# Fitting a helical minibinder to the BEN domain

The starting design is an 84-residue minibinder built around two helices, and it has no well-defined position on its target, the BEN domain of human BEN domain-containing protein 3.

Target sequence: ASDHVVDTQDLTEFLDEASSPGEFAVFLLHRLFPELFDHRKLGEQYSCYGDGGKQELDPQRLQIIRNYTEIYFPDMQEEEAWLQQCAQRINDELEGLGLDA

Starting binder: SGEEKRARQQFIRDLEKIVAAVPARIPRLEVRIAELQEQLATGDSGGATRAQVERRLRKAQGAFAMLTSVKANIKALIARLKAM

Here is the predicted structure of the unmutated complex.
Amino acid sequence: ASDHVVDTQDLTEFLDEASSPGEFAVFLLHRLFPELFDHRKLGEQYSCYGDGGKQELDPQRLQIIRNYTEIYFPDMQEEEAWLQQCAQRINDELEGLGLDA
Amino acid sequence: SGEEKRARQQFIRDLEKIVAAVPARIPRLEVRIAELQEQLATGDSGGATRAQVERRLRKAQGAFAMLTSVKANIKALIARLKAM
Repeated sequence: ASDHVVDTQDLTEFLDEASSPGEFAVFLLHRLFPELFDHRKLGEQYSCYGDGGKQELDPQRLQIIRNYTEIYFPDMQEEEAWLQQCAQRINDELEGLGLDA
Repeated sequence: SGEEKRARQQFIRDLEKIVAAVPARIPRLEVRIAELQEQLATGDSGGATRAQVERRLRKAQGAFAMLTSVKANIKALIARLKAM
């Protein structure tokens, strides 16, 4: 499991690679929830807040993702923006639908 | 409080490290954007279709805009924290 550490180098790489706040949030998701993306593919059983009858993500780690995202993308402080741009993208990634072609 | 001030100073230092590091790609994105714009202008794309070049350009422009905004946001936040 994760020890909930995201250092400055990680943040720099994620910001450099991301093209949107949602992509940044997904990089954090993989860093902080590595157990969901191993060979067992447990991420398919989860959503951010338990939507669709799924289990909710660990709220503490999700809040860490949200805190970092809001620092660099202040518009994500608005709940609707967070839900539409980041939470939705995280949910898509958990289901394996986050591929951009 | 003194504890709050120390936490704020550490946060400022972390932000300063990030703002120094994150924009390393900005000059390369400027070059990449110019190359893609030239490919569209001349039609010489080295085998890529026009649609592929347009997609690559939008991605590069998006990344540039995002990094530029993040840099500005971090600098503004640092300034506000130092003014407290």

All structures and binding outcomes here are computer predictions, not measurements. Each trial makes one or more swaps in the baseline, the best design so far. Residues belong to the binder unless marked as the target's.

## The two binder helices

Problem 1. K5E and Q10K change charges on the first helix, and I74L reshapes a side chain on the second. None of the original residues has reliable contacts. How does the design fare?

Solution. Predicted affinity is lower, so the start remains the baseline. The binder's placement is still uncertain, leaving no contacts to explain the drop.

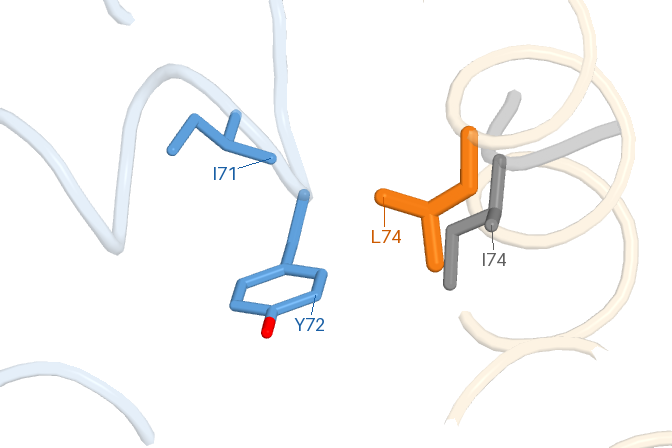
I74L near target I71 and Y72, with the old side chain gray, the new one orange and target residues blue. The close-ups each come from a single predicted structure, whose polar contacts are dashed; some don't hold up in repeat predictions, and the text doesn't count them.

Problem 2. R25N removes a charge from the first helix, while M66Y and V70M enlarge side chains on the second. Again, no prior contacts can be assigned. What follows?

Solution. The calculation disfavors the set, which is dropped. The binder finds no definite site, and no single swap can be blamed.

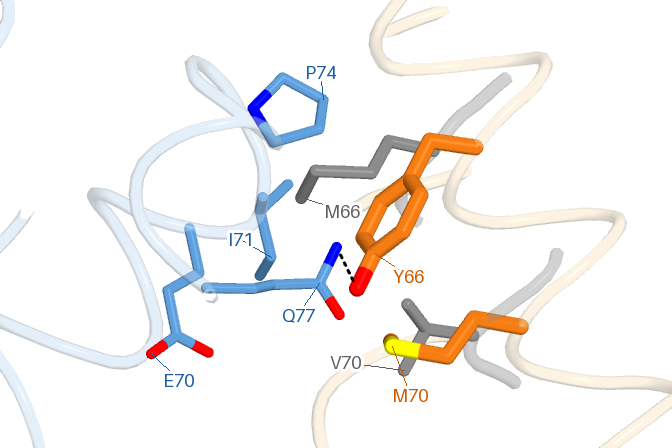
M66Y and V70M near target E70, I71, P74 and Q77, with the old binder superimposed on the new pose.

Problem 3. A63K replaces a second-helix alanine, which has no established partner, with a long, positive side chain. What is the effect?

Solution. Predicted affinity is higher, and A63K enters the baseline. The binder now settles into place, with K63 hydrogen bonding to the backbone of target L15, D16 and A18. A target helix ends here, so the lysine probably caps its exposed carbonyl oxygens.

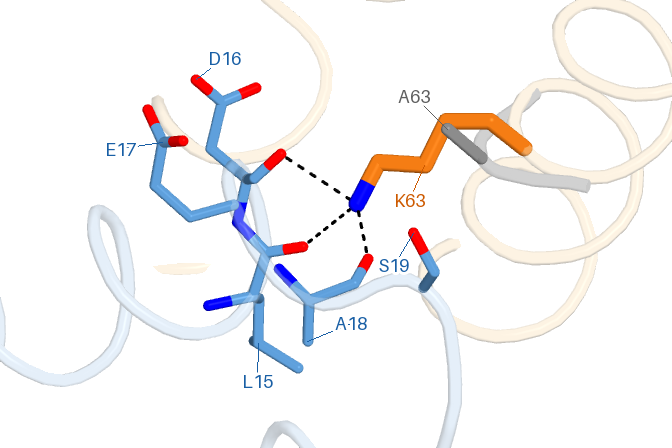
A63K beside target L15, D16, E17, A18 and S19.

## Around target I71 and Y72

Problem 4. F11E removes a first-helix ring that rests against target I71. L77Y adds a ring on the second helix, where leucine only grazes the same residue. How does the exchange go?

Solution. The pair is favored by the calculation and carried forward. Y77 now packs against target I71, E11 just brushes it, and I18 loses contact with target Y72. Tyrosine may take over the phenylalanine's role, though neither swap is tested alone.

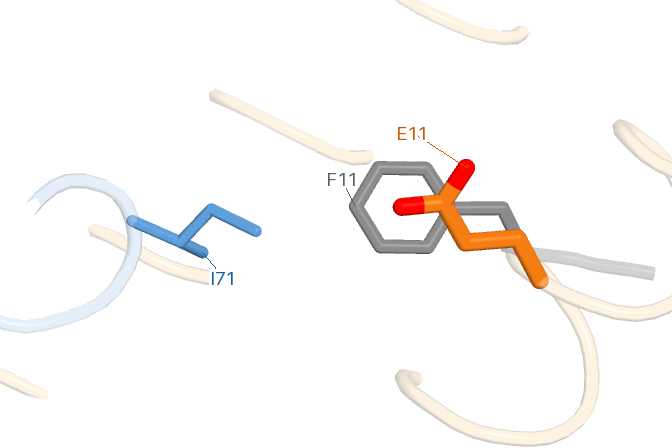
F11E beside target I71.

Problem 5. On the second helix, A65E and T68V alter residues with no lasting target contact, and I74L alters one lying against target Y72. What happens?

Solution. Predicted affinity is essentially unchanged, and the baseline stays. L74 still meets target Y72, while E65 and V68 remain out of contact. The individual effects may be small or may cancel.

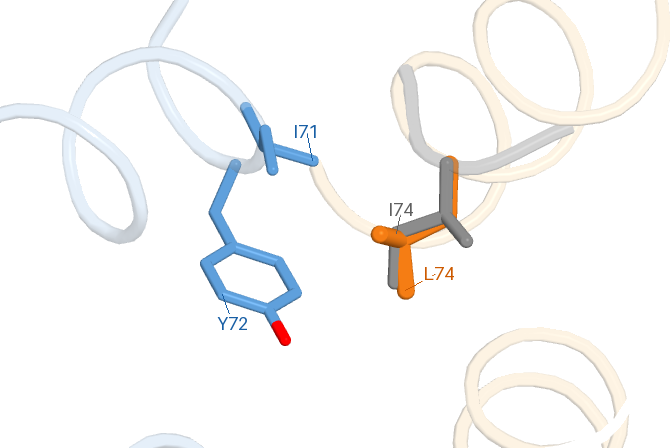
I74L with target I71 and Y72.

Problem 6. I26L moves a side-chain branch at a first-helix position with no regular target partner. Does it matter?

Solution. The variant is expected to be a slightly weaker binder and is set aside. L26 makes no steady contact either, but L67 gains packing against target L15 and D14 loses it against target T8. A small shift in seating could be responsible.

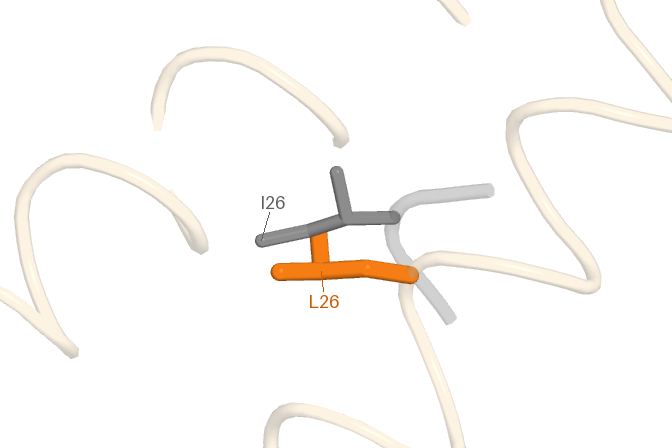
I26L, with no target residue near enough to draw.

Problem 7. I74L is now made alone, replacing the isoleumine-type branching next to the backbone with a branch one carbon farther out. I74 touches target Y72. What is the result?

Solution. Predicted affinity is lower, so I74 stays. L74 keeps the contact, while the first helix rearranges its own: E11 meets target A1, I18 meets target Y72, and D14 leaves target T8 to hydrogen bond with target S2. Added contacts need not mean a better fit.

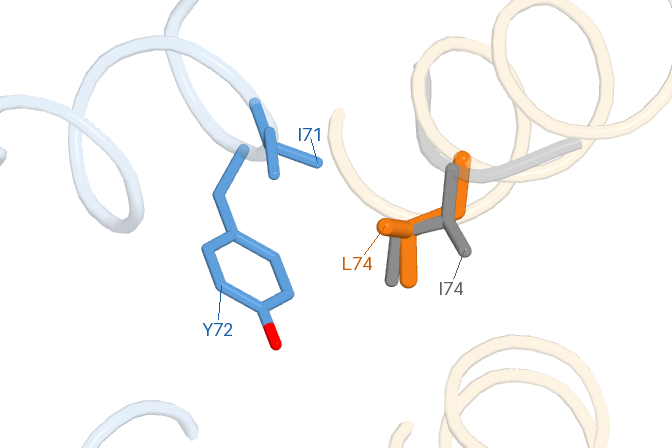
The single swap I74L near target I71 and Y72.

## Target T8 and the loop residues

Problem 8. D14E lengthens the acid that sits against target T8, and Y77L replaces the ring on target I71 with leucine. How do they fare together?

Solution. The calculation strongly disfavors the pair, which is discarded. The binder no longer docks reliably. Both short reach at 14 and a broad ring at 77 may matter, but this trial cannot separate them.

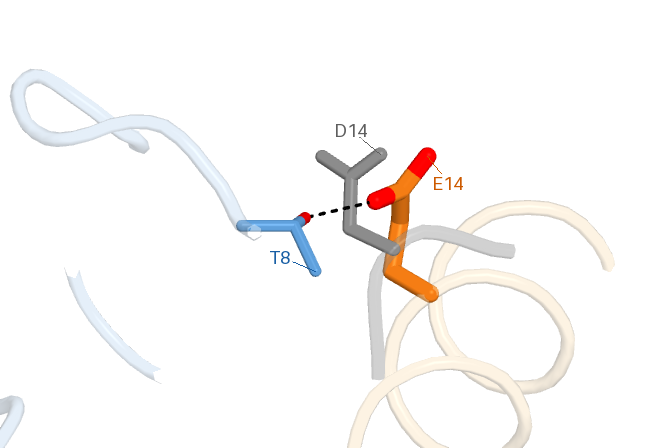
D14E beside target T8.

Problem 9. M66I puts a branched side chain in place of the second-helix methionine touching target A18, S19 and F73. What is predicted?

Solution. A much weaker binder is expected, and M66 is retained. I66 reaches target S19 and F73 but misses target A18, and D14 loses target T8. Methionine's length and flexibility probably suit the space between these loop residues.

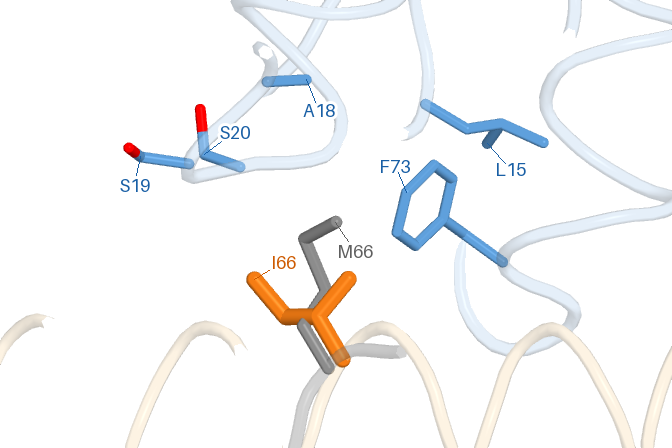
M66I among target L15, A18, S19, S20 and F73.

Problem 10. D14T changes the partner of target T8, and I74L that of target Y72. M66W adds bulk where methionine meets target A18, S19 and F73. What comes of this?

Solution. Predicted affinity is far lower, and the baseline holds. The binder's placement becomes uncertain. Rigid tryptophan may fit poorly where methionine can bend, although the other swaps could contribute.

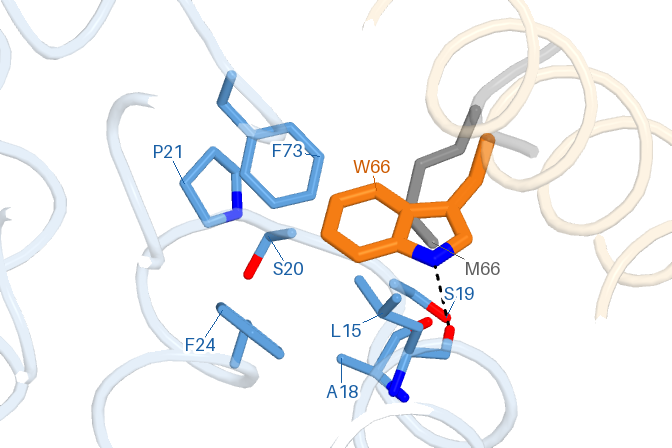
M66W among target L15, A18, S19, S20, P21, F24 and F73.

Problem 11. I74L, at the contact with target Y72, is paired with M84L at the binder's tail, which has no stable target contact. How does this compare?

Solution. The calculation rates it about level with the baseline, and neither swap is kept. L74 touches target Y72, V70 loses that contact, and L84 stays free. The contacts do not explain why the pair fares better than I74L alone.

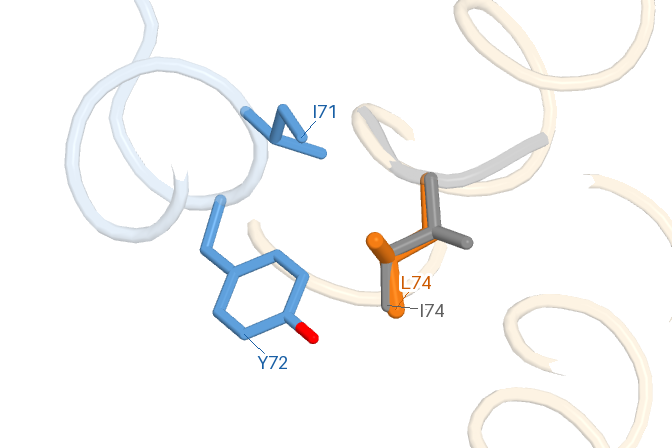
I74L next to target I71 and Y72.

## Around target L15 and D16

Problem 12. R25K replaces an arginine that packs against target D16 and forms a salt bridge with it. Alongside come I26L, at a residue without a steady partner, and I74L, at target Y72. What is the net effect?

Solution. This design is expected to be a stronger binder, and all three swaps join the baseline. K25 still touches target D16 but has no salt bridge. L74 keeps target Y72, and I18 regains it. Both leucine swaps are disfavored singly, so their effect seems to depend on context. R25K is never isolated and cannot take sole credit.

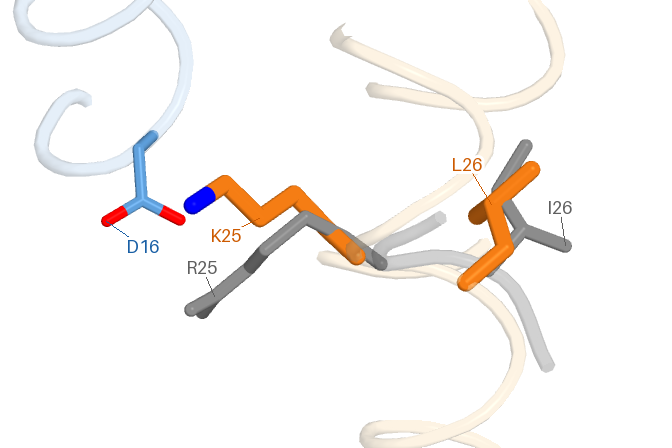
R25K and I26L with target D16.

Problem 13. V22M and L67M lengthen two residues that skim target L15. V70E puts an acid where valine nestles against target L15, Y72 and F73. What does the calculation say?

Solution. It heavily disfavors the trio, which is not kept, and the binder loses its defined position. Burying a charge among hydrophobic side chains is a likely cause, though the methionines may also crowd the site.

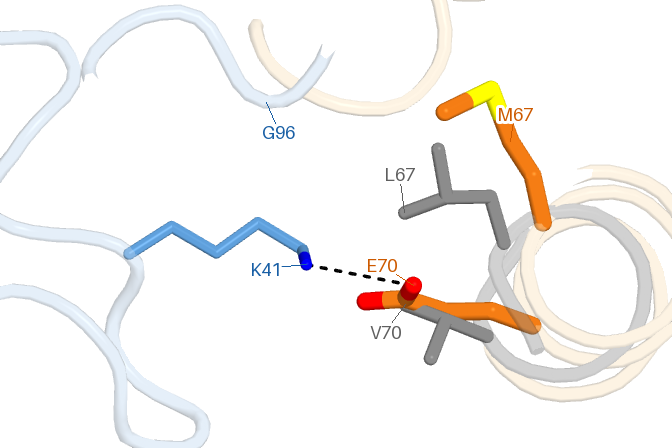
V70E and L67M with target K41 and G96, the old binder overlaid on the new pose.

## The flanks of the interface

Problem 14. K75H replaces a second-helix lysine that has no persistent target contact. What changes?

Solution. Predicted affinity is lower, so K75 remains. H75 finds no partner, and M66 loses target A18. Histidine's weaker preference for helices might disturb the fit indirectly.

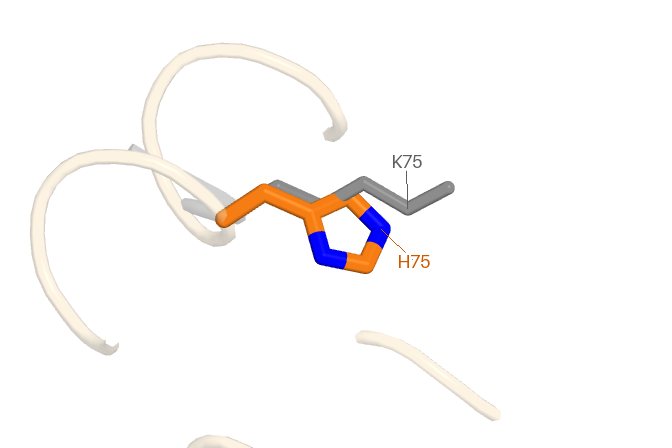
K75H, with no target residue in drawing range.

Problem 15. P23E exchanges a first-helix proline, also without a steady target contact, for glutamate. What is expected?

Solution. Predicted affinity is far higher, and P23E is adopted. E23 makes no lasting contact and V70 loses target Y72, so contacts do not explain the gain. Proline lacks the backbone NH needed for helical hydrogen bonding, and replacing it may steady the helix.

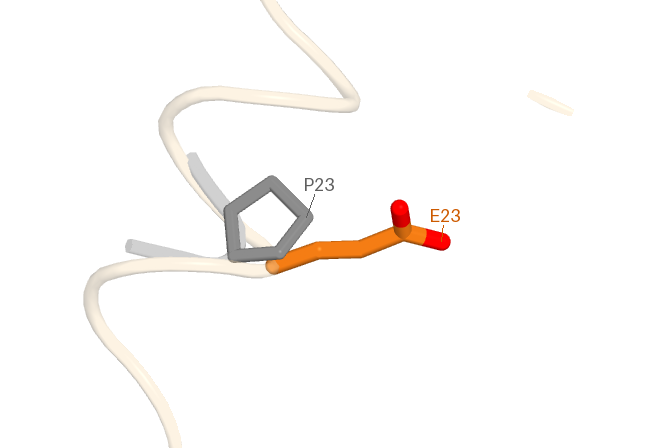
P23E, with no target residue close enough to show.

Problem 16. L67I changes a residue in light contact with target L15, and Y77I changes the one lying on target I71. How does the pair do?

Solution. The variant is expected to be a far weaker binder and is rejected. It has no dependable docking position. As in trial 8, losing the tyrosine ring may be costly, but a second swap again clouds the cause.

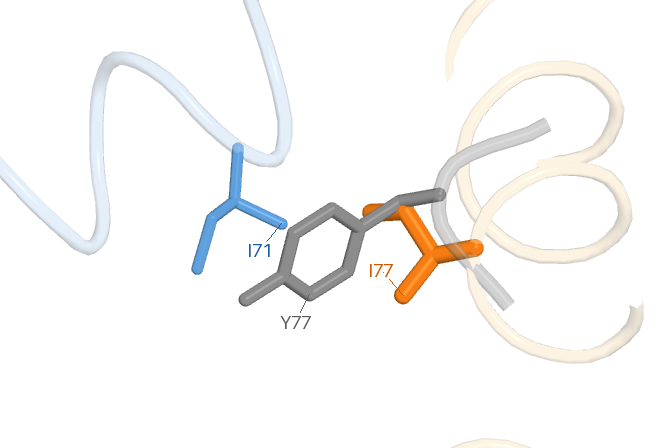
Y77I beside target I71.

## The whole interface

The best design comes from trial 15 and carries F11E, P23E, R25K, I26L, A63K, I74L and L77Y. Its interface is confidently modelled, and its predicted affinity is far higher than the start's.

Final binder: SGEEKRARQQEIRDLEKIVAAVEAKLPRLEVRIAELQEQLATGDSGGATRAQVERRLRKAQGKFAMLTSVKANLKAYIARLKAM

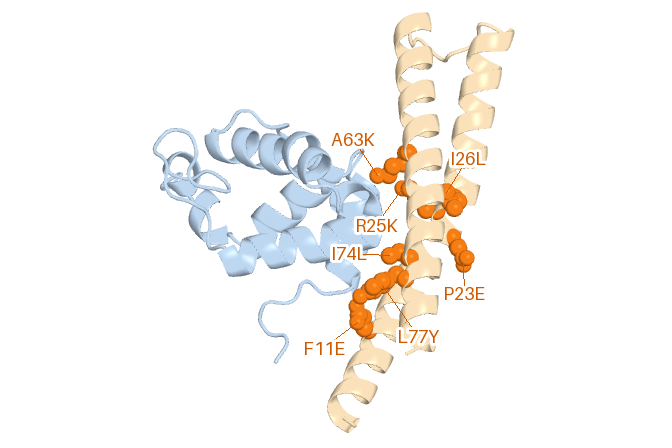
The final complex, with the target pale blue, the binder pale orange and side chains that differ from the start as orange spheres.

The predictions favor a lysine at 63 that hydrogen bonds to the backbone of target L15, D16 and A18, and a flexible methionine at 66 against target A18, S19 and F73. Farther along that helix, compact, hydrophobic V70 meets target L15 and F73, aliphatic L74 meets target Y72, and aromatic Y77 covers target I71. Polar N73 hydrogen bonds to the backbone of target Y72 and touches target P74.

On the first helix, short D14 rests against target T8, and hydrophobic I18 against target T8, L11 and Y72. I18 and N73 are never varied, so their value is inferred from structure alone. Outside the direct contacts, the predictions favor glutamate over proline at 23 and lysine over histidine at 75.

The calculation disfavors isoleucine at 66, and favors leucine at 74 only together with R25K and I26L. On the less certain evidence of combined swaps, it also argues against tryptophan at 66, an acid at 70, replacing D14 and removing the ring at 77.